Side-chain changes in a minibinder for a COQ10 START domain protein

A phenylalanine on one of the target's strands is the landmark of this site, its ring meeting two of the binder's three helices. The target is a bacterial coenzyme Q-binding protein COQ10 START domain-containing protein, and the binder is an 80-residue minibinder. All structures and binding effects here are computed, not measured.

Target sequence: MPTHAEKKTLPYTPDQMFDLVLDVERYPEFLPWCLSCDIIKENDDEKFANLVIGYKVFREWIKCRVSFQSPHHIRVEYINGPLKYLSNTWDFMDAPDGGCVVDFYVDFEFKNPFFQKLMGVFFNEIVKRMVKAFEDRAKELYGPKTKAKSKSKPDTRPLKKKET

Starting binder: NEGERKRLKKRIRELAEALRKVLREARRKGAVTDPRDFDELREILEEFMKEFEGSDDLEDFVRELTVVIILVLILLMALN

Backbone model:
Amino acid sequence: MPTHAEKKTLPYTPDQMFDLVLDVERYPEFLPWCLSCDIIKENDDEKFANLVIGYKVFREWIKCRVSFQSPHHIRVEYINGPLKYLSNTWDFMDAPDGGCVVDFYVDFEFKNPFFQKLMGVFFNEIVKRMVKAFEDRAKELYGPKTKAKSKSKPDTRPLKKKET
Amino acid sequence: NEGERKRLKKRIRELAEALRKVLREARRKGAVTDPRDFDELREILEEFMKEFEGSDDLEDFVRELTVVIILVLILLMALN
Repeated sequence: MPTHAEKKTLPYTPDQMFDLVLDVERYPEFLPWCLSCDIIKENDDEKFANLVIGYKVFREWIKCRVSFQSPHHIRVEYINGPLKYLSNTWDFMDAPDGGCVVDFYVDFEFKNPFFQKLMGVFFNEIVKRMVKAFEDRAKELYGPKTKAKSKSKPDTRPLKKKET
Repeated sequence: NEGERKRLKKRIRELAEALRKVLREARRKGAVTDPRDFDELREILEEFMKEFEGSDDLEDFVRELTVVIILVLILLMALN
């Protein structure tokens, strides 16, 4: 049963990282394997989302329930799709130096043992690359264009996907 | 039904060939540092291909093979 847990300290606030991860409708902007994400239903503390994942001619869809407690916790639960299940949590905590400790956990399983074995070879590496895409997006949205230390000044509003 | 099983078996063979191609490309580009990992993946896939035709789970195999292909393509996208 493959699982992946990863904890990173990033130079952004818990509110910033929480907002980035919860904004699932914008995932297609920076996750090229996420072709679409549609919110089917939402209320104060949860969203129900349909994600289409794919690349080139290969497509599958996943339905998820995303529940959350702002700004510290997001939980993604699998409802339906091609897998046996998927469970994912994000926790965002203040870091001592003014940043955010991002605590990521994912566990998913295939129904069929052959595919479970097949993916076990590369599971951690695949998930690390997914997490890195979120890190890169955070830098794009919130990062300074210069060194980020100790100026005490807040970042300027990041430009979207423009070259500078 | 026999027609649907035949169609699903054909689809599984097509997806397995697509996965072989994607795995070869991932190996060529050094998606992981140990190329023996790709040999293990290929061996697992070929064992599946010897055994899948007697299964009742053909629709699940089509969908899960598709997910596996997408996940390996994520490795390739990160290298580019």

Each trial changes the running best binder, which at first is the starting one.

Trial 1. Would you expect L45A/E64L to destabilise the complex? Binder Leu45 only grazes target Leu118. Binder Glu64, on helix 3, lies against target Phe110, Lys111 and Phe115 and hydrogen-bonds to the backbone of Lys111 and Asn112.

Prediction: Yes, it is likely to be greatly destabilised. No reliable bound arrangement emerges. Leucine's side chain cannot replace those hydrogen bonds, a plausible cause, though L45A may contribute.

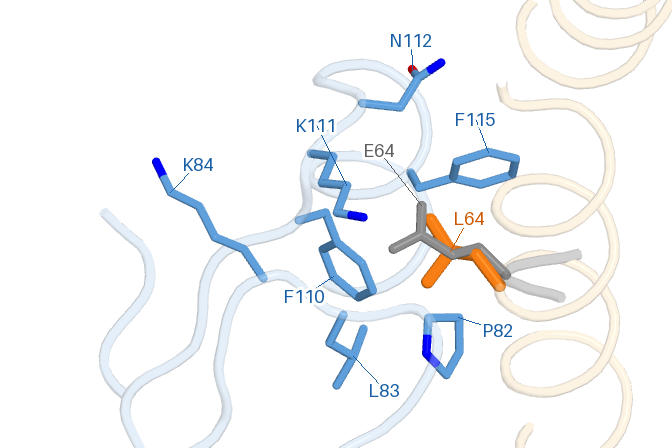
E64L near target Phe110, Lys111, Asn112 and Phe115, with the old side chain gray, the new one orange and target residues blue. The close-ups each come from a single predicted structure, whose polar contacts are dashed; the text goes by what most predictions agree on, which may be fewer bonds.

Trial 2. Binder Phe48, on helix 2, touches target Phe114 and Phe115. Which binds more tightly, the F48I variant or the running best?

Prediction: Neither; they look equivalent. Isoleucine reaches both rings, suggesting that this contact need not be aromatic. The change is not kept.

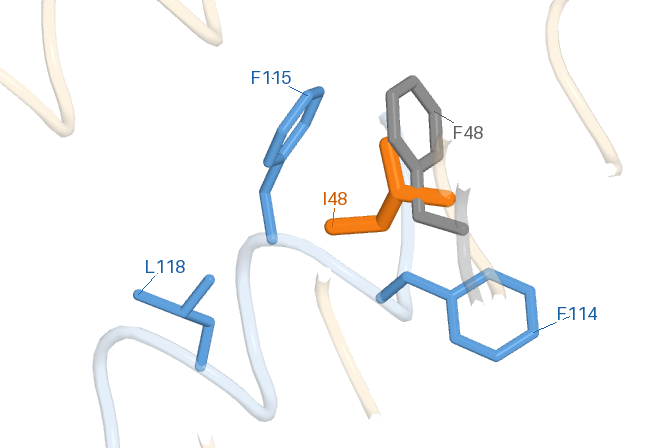
F48I beside target Phe114, Phe115 and Leu118.

Trial 3. Does L19V/L73M leave affinity intact? Binder Leu19, on helix 1, brushes target Leu118, while binder Leu73, on helix 3, meets target Tyr55 and Phe58.

Prediction: Yes, modelled affinity is intact. Valine has no steady target partner and methionine touches only Tyr55, so the lost contacts seem minor. The running best stands.

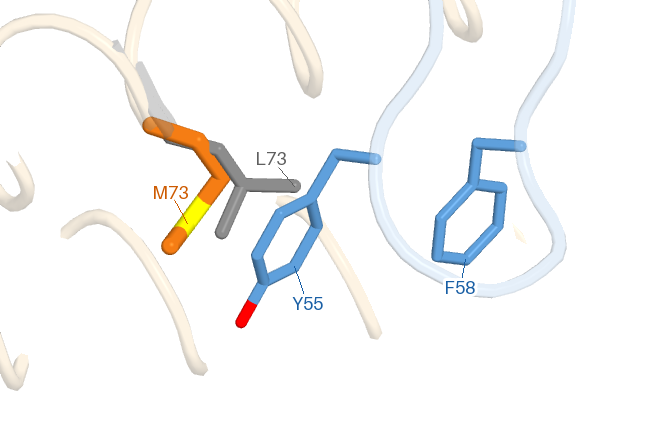
L73M beside target Tyr55 and Phe58.

Trial 4. What happens to binding with F61I/A78T? On helix 3, binder Phe61 rests against target Asn112 and Phe115, and binder Ala78 against target Arg129.

Prediction: Binding is expected to increase, and this variant becomes the running best. Isoleucine retains only Phe115, threonine adds a hydrogen bond to Arg129, and binder Ile74 gains target Ile126. The hydrogen bond may explain the gain, but neither change is tested alone.

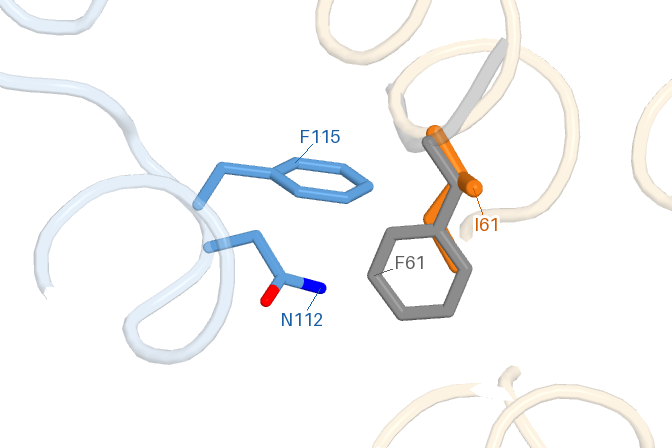
F61I beside target Asn112 and Phe115.

Trial 5. Is M77L harmful or helpful to the complex? Binder Met77, near the end of helix 3, touches target Pro32, Trp33 and Tyr55.

Prediction: Neither; it is roughly neutral and is not kept. Leucine holds Pro32 and Tyr55 but loses Trp33, a contact that apparently adds little.

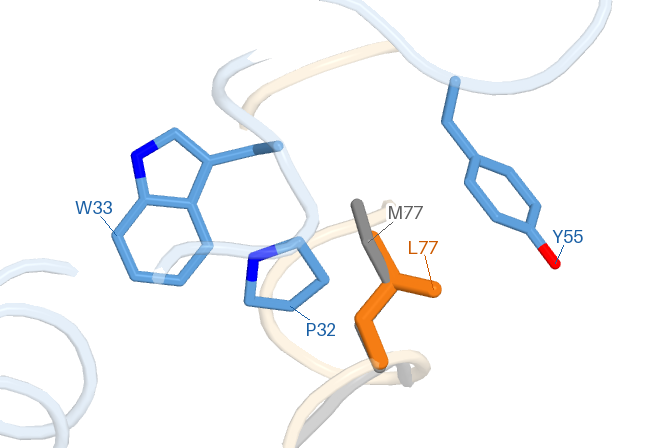
M77L beside target Pro32, Trp33 and Tyr55.

Trial 6. Would I70K bind more weakly than the running best, or more strongly? Binder Ile70, midway along helix 3, sits against target strand residues Ile53, Gly54, Phe58 and Arg59.

Prediction: Far more weakly in the model, so it is dropped. Lysine keeps Phe58 and forms a salt bridge with target Glu60, but leaves the other three partners. Binder Leu15 and Ala18 also lose Phe58. The salt bridge probably cannot repay the lost nonpolar packing.

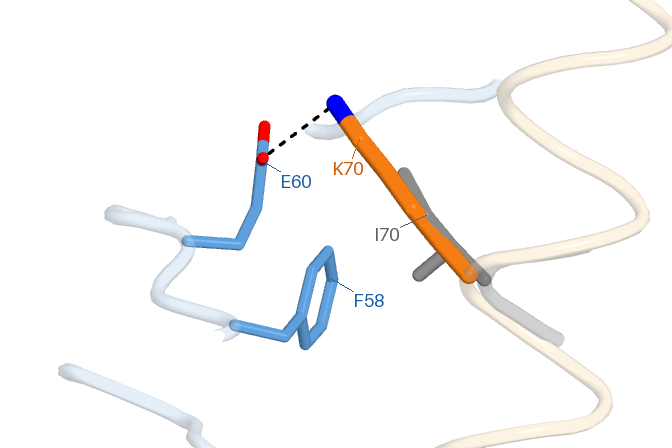
I70K near target Phe58 and Glu60, with the old binder laid onto the new pose.

Trial 7. Would you expect D60E/I70L to destabilise the complex? Binder Asp60, on helix 3, forms a salt bridge with target Lys111, and binder Ile70 occupies the strand patch just described.

Prediction: No, stability likely stays the same, and neither change is kept. Glutamate preserves the salt bridge, while leucine covers target Ile53, Gly54, Tyr55 and Phe58. Both retain the original chemistry, which presumably explains the tolerance.

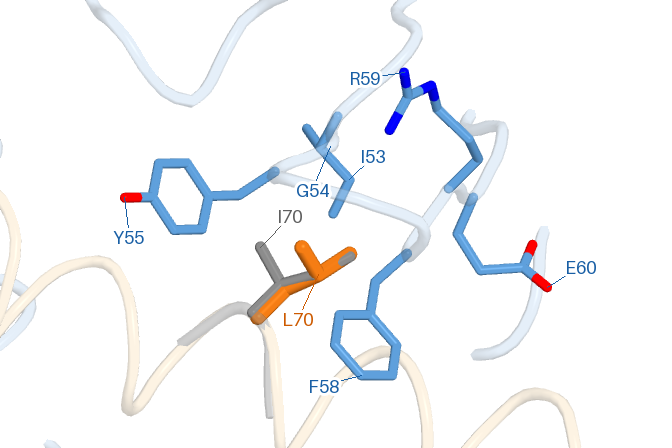
I70L beside target Ile53, Gly54, Tyr55 and Phe58.

Trial 8. Binder Val67, on helix 3, nestles against target Glu60, Pro82 and Phe110. Which binds more tightly, the V67W variant or the running best?

Prediction: The running best is expected to, and it stays. Tryptophan keeps those partners and adds target Ile53 and Ile62, but contacts elsewhere with target Val121, Phe122 and Ile126 are lost. Its bulk may lever the binder away from that helical surface.

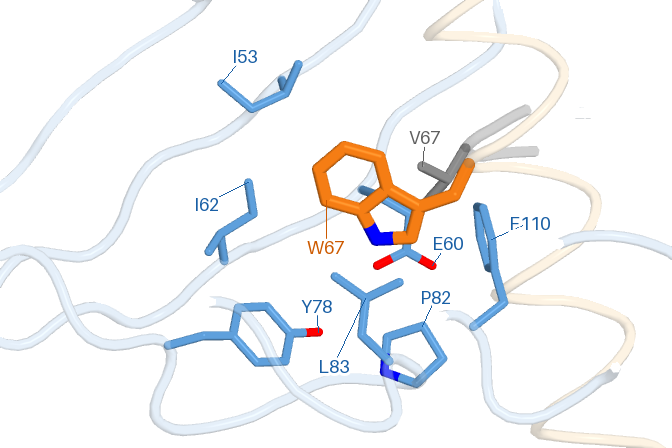
V67W among target Ile53, Glu60, Ile62, Pro82 and Phe110.

Trial 9. Does L73A leave affinity intact? In the running best, binder Leu73 touches target Tyr55.

Prediction: Computed affinity actually increases, and L73A is carried forward. Alanine still reaches Tyr55, while binder Thr78 gains target Trp33 and binder Leu71 loses target Ile126. Since methionine brought no gain alongside L19V, a short side chain may let the helix settle better.

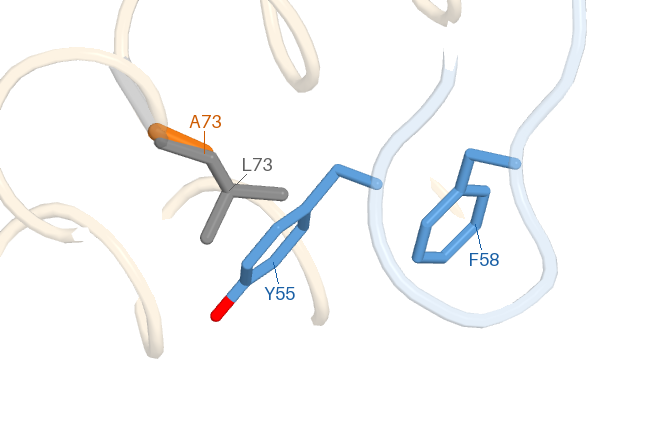
L73A beside target Tyr55 and Phe58.

Trial 10. Binder Leu41, on helix 2, presses against target Leu118, Val121 and Phe122. What happens to binding if L41A is introduced?

Prediction: Modelled binding increases, giving a new running best. Alanine keeps Leu118 and Phe122. Binder Ile44 gains target Phe114 and binder Val72 gains target Phe122, though binder Val32 and Asp37 give up contacts. Less bulk may allow a closer fit.

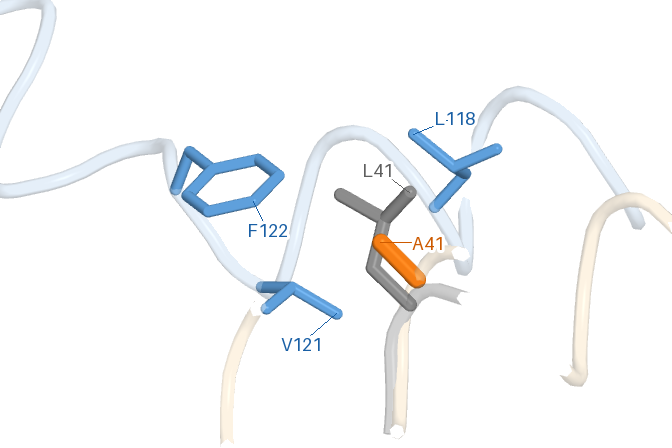
L41A beside target Leu118, Val121 and Phe122.

Trial 11. Is M77V harmful or helpful? Binder Met77 still touches target Pro32, Trp33 and Tyr55.

Prediction: Neither; it is roughly neutral, and methionine stays. Valine loses Trp33, while the backbone of binder Thr78 gains a hydrogen bond to target Arg129. Methionine's reach again seems dispensable.

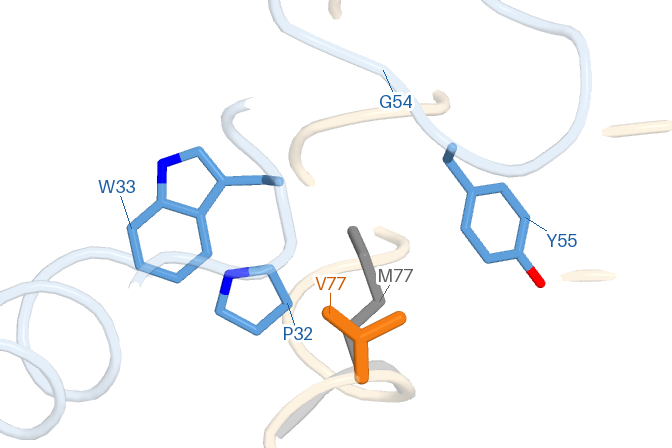
M77V beside target Pro32, Trp33 and Tyr55.

Trial 12. Would L23P bind more weakly than the running best, or more strongly? Binder Leu23, on helix 1, contacts target Phe122.

Prediction: Much weaker binding is expected, and the change is discarded. Proline makes no lasting target contact. Binder Arg11 and Glu14 replace Leu15 and Ala18 against target Phe58, and binder Ala31 loses its backbone hydrogen bond to target Arg129. Lacking an amide hydrogen, proline probably distorts the helix.

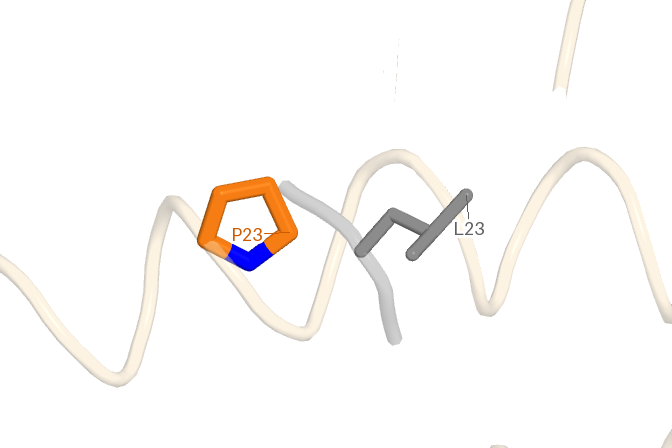
L23P, with the old binder laid onto the new pose.

Trial 13. Would you expect A41Y/I44Q to destabilise the complex? On helix 2, binder Ala41 meets target Leu118 and Phe122, and binder Ile44 meets target Phe114, Lys117 and Leu118.

Prediction: Yes, it is likely destabilised, so the running best stands. Tyrosine adds target Val121. Glutamine keeps Lys117 and hydrogen-bonds to the Leu118 backbone, but leaves Phe114. Binder Glu51 and Val72 also lose contacts. Renewed bulk at 41, polarity at 44, or both could be responsible.

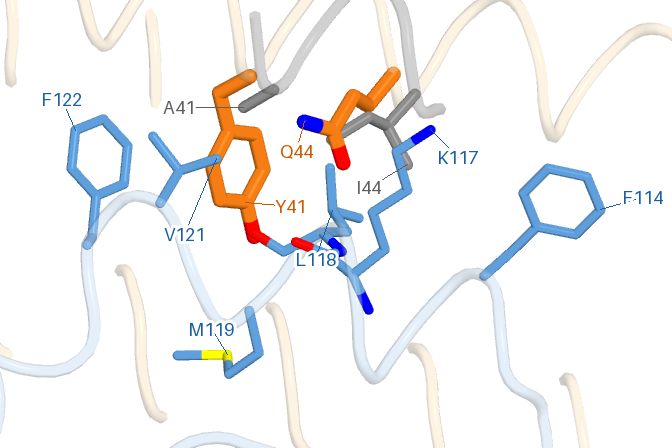
A41Y/I44Q beside target Phe114, Lys117, Leu118, Val121 and Phe122.

Trial 14. Binder Asp37, on helix 2, touches target Val121, and binder Met77 touches target Pro32, Trp33 and Tyr55. Which binds more tightly, D37L/M77Q or the running best?

Prediction: Neither; they look equivalent, and the pair is set aside. Leucine keeps Val121, while glutamine keeps only Pro32. Both positions appear permissive, unless opposing effects cancel.

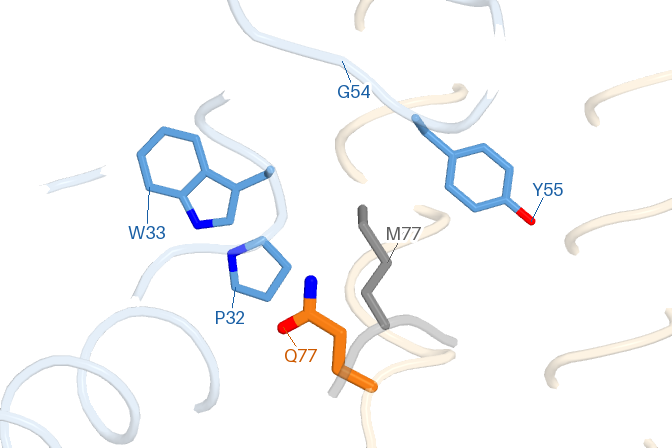
M77Q beside target Pro32, Trp33 and Tyr55.

Trial 15. Does L23F leave affinity intact? Binder Leu23 rests on target Phe122.

Prediction: Yes, computed affinity is intact, and leucine stays. Phenylalanine keeps Phe122 and adds target Leu118 without evident benefit. Unlike proline, it presumably preserves the helix.

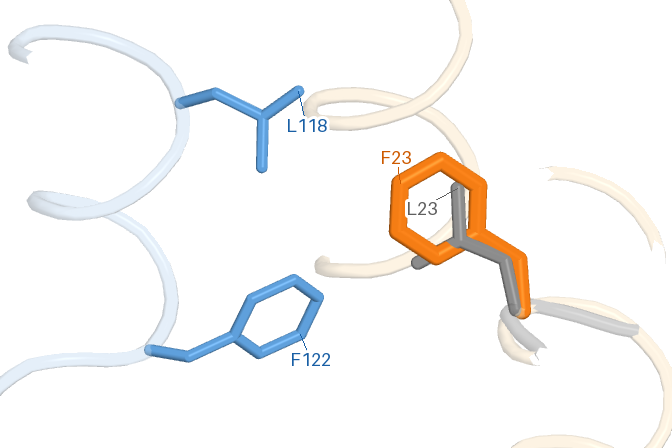
L23F beside target Leu118 and Phe122.

Trial 16. What happens to binding with E47R? Binder Glu47, on helix 2, lies against target Phe114.

Prediction: Modelled binding stays put, and the change is not kept. Arginine leaves Phe114 and brings its positive charge near target Lys117. The contacts do not explain why this is tolerated.

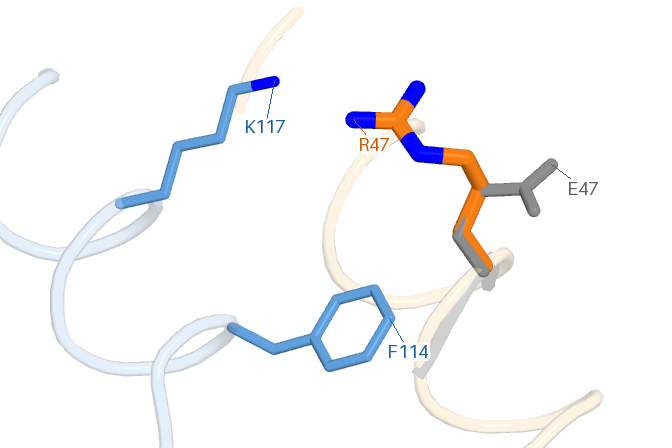
E47R beside target Phe114 and Lys117.

The overall best design carries L41A/F61I/L73A/A78T. It is predicted to bind far better than the start, with a confidently modelled interface.

Final binder: NEGERKRLKKRIRELAEALRKVLREARRKGAVTDPRDFDEAREILEEFMKEFEGSDDLEDIVRELTVVIILVAILLMTLN

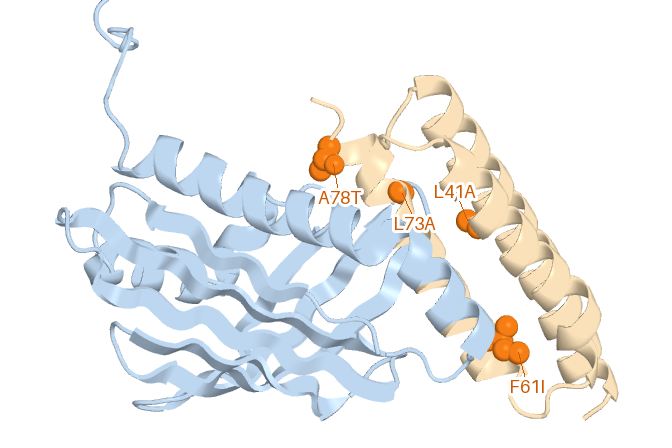
The final complex, with the target pale blue, the binder pale orange and side chains that differ from the start as orange spheres.

What does this target want from a binder? The predictions favor a largely nonpolar face on helix 3, with compact Val67 against target Pro82 and Phe110, and isoleucine or leucine at 70 against target Ile53 and Phe58. Polar contacts flank it: an acidic residue at binder position 60 pairs with target Lys111, binder Glu64 bonds to the target backbone, and binder Thr78, favored together with Ile61, bonds to target Arg129.

The predictions also favor alanine at binder positions 41 and 73, while nonpolar residues at 23, 44 and 48 cover the target's helical phenylalanines. Binder positions 37, 47 and 77 look tolerant. The changes to avoid are lysine at 70, tryptophan at 67, proline at 23, and the pairs L45A/E64L and A41Y/I44Q.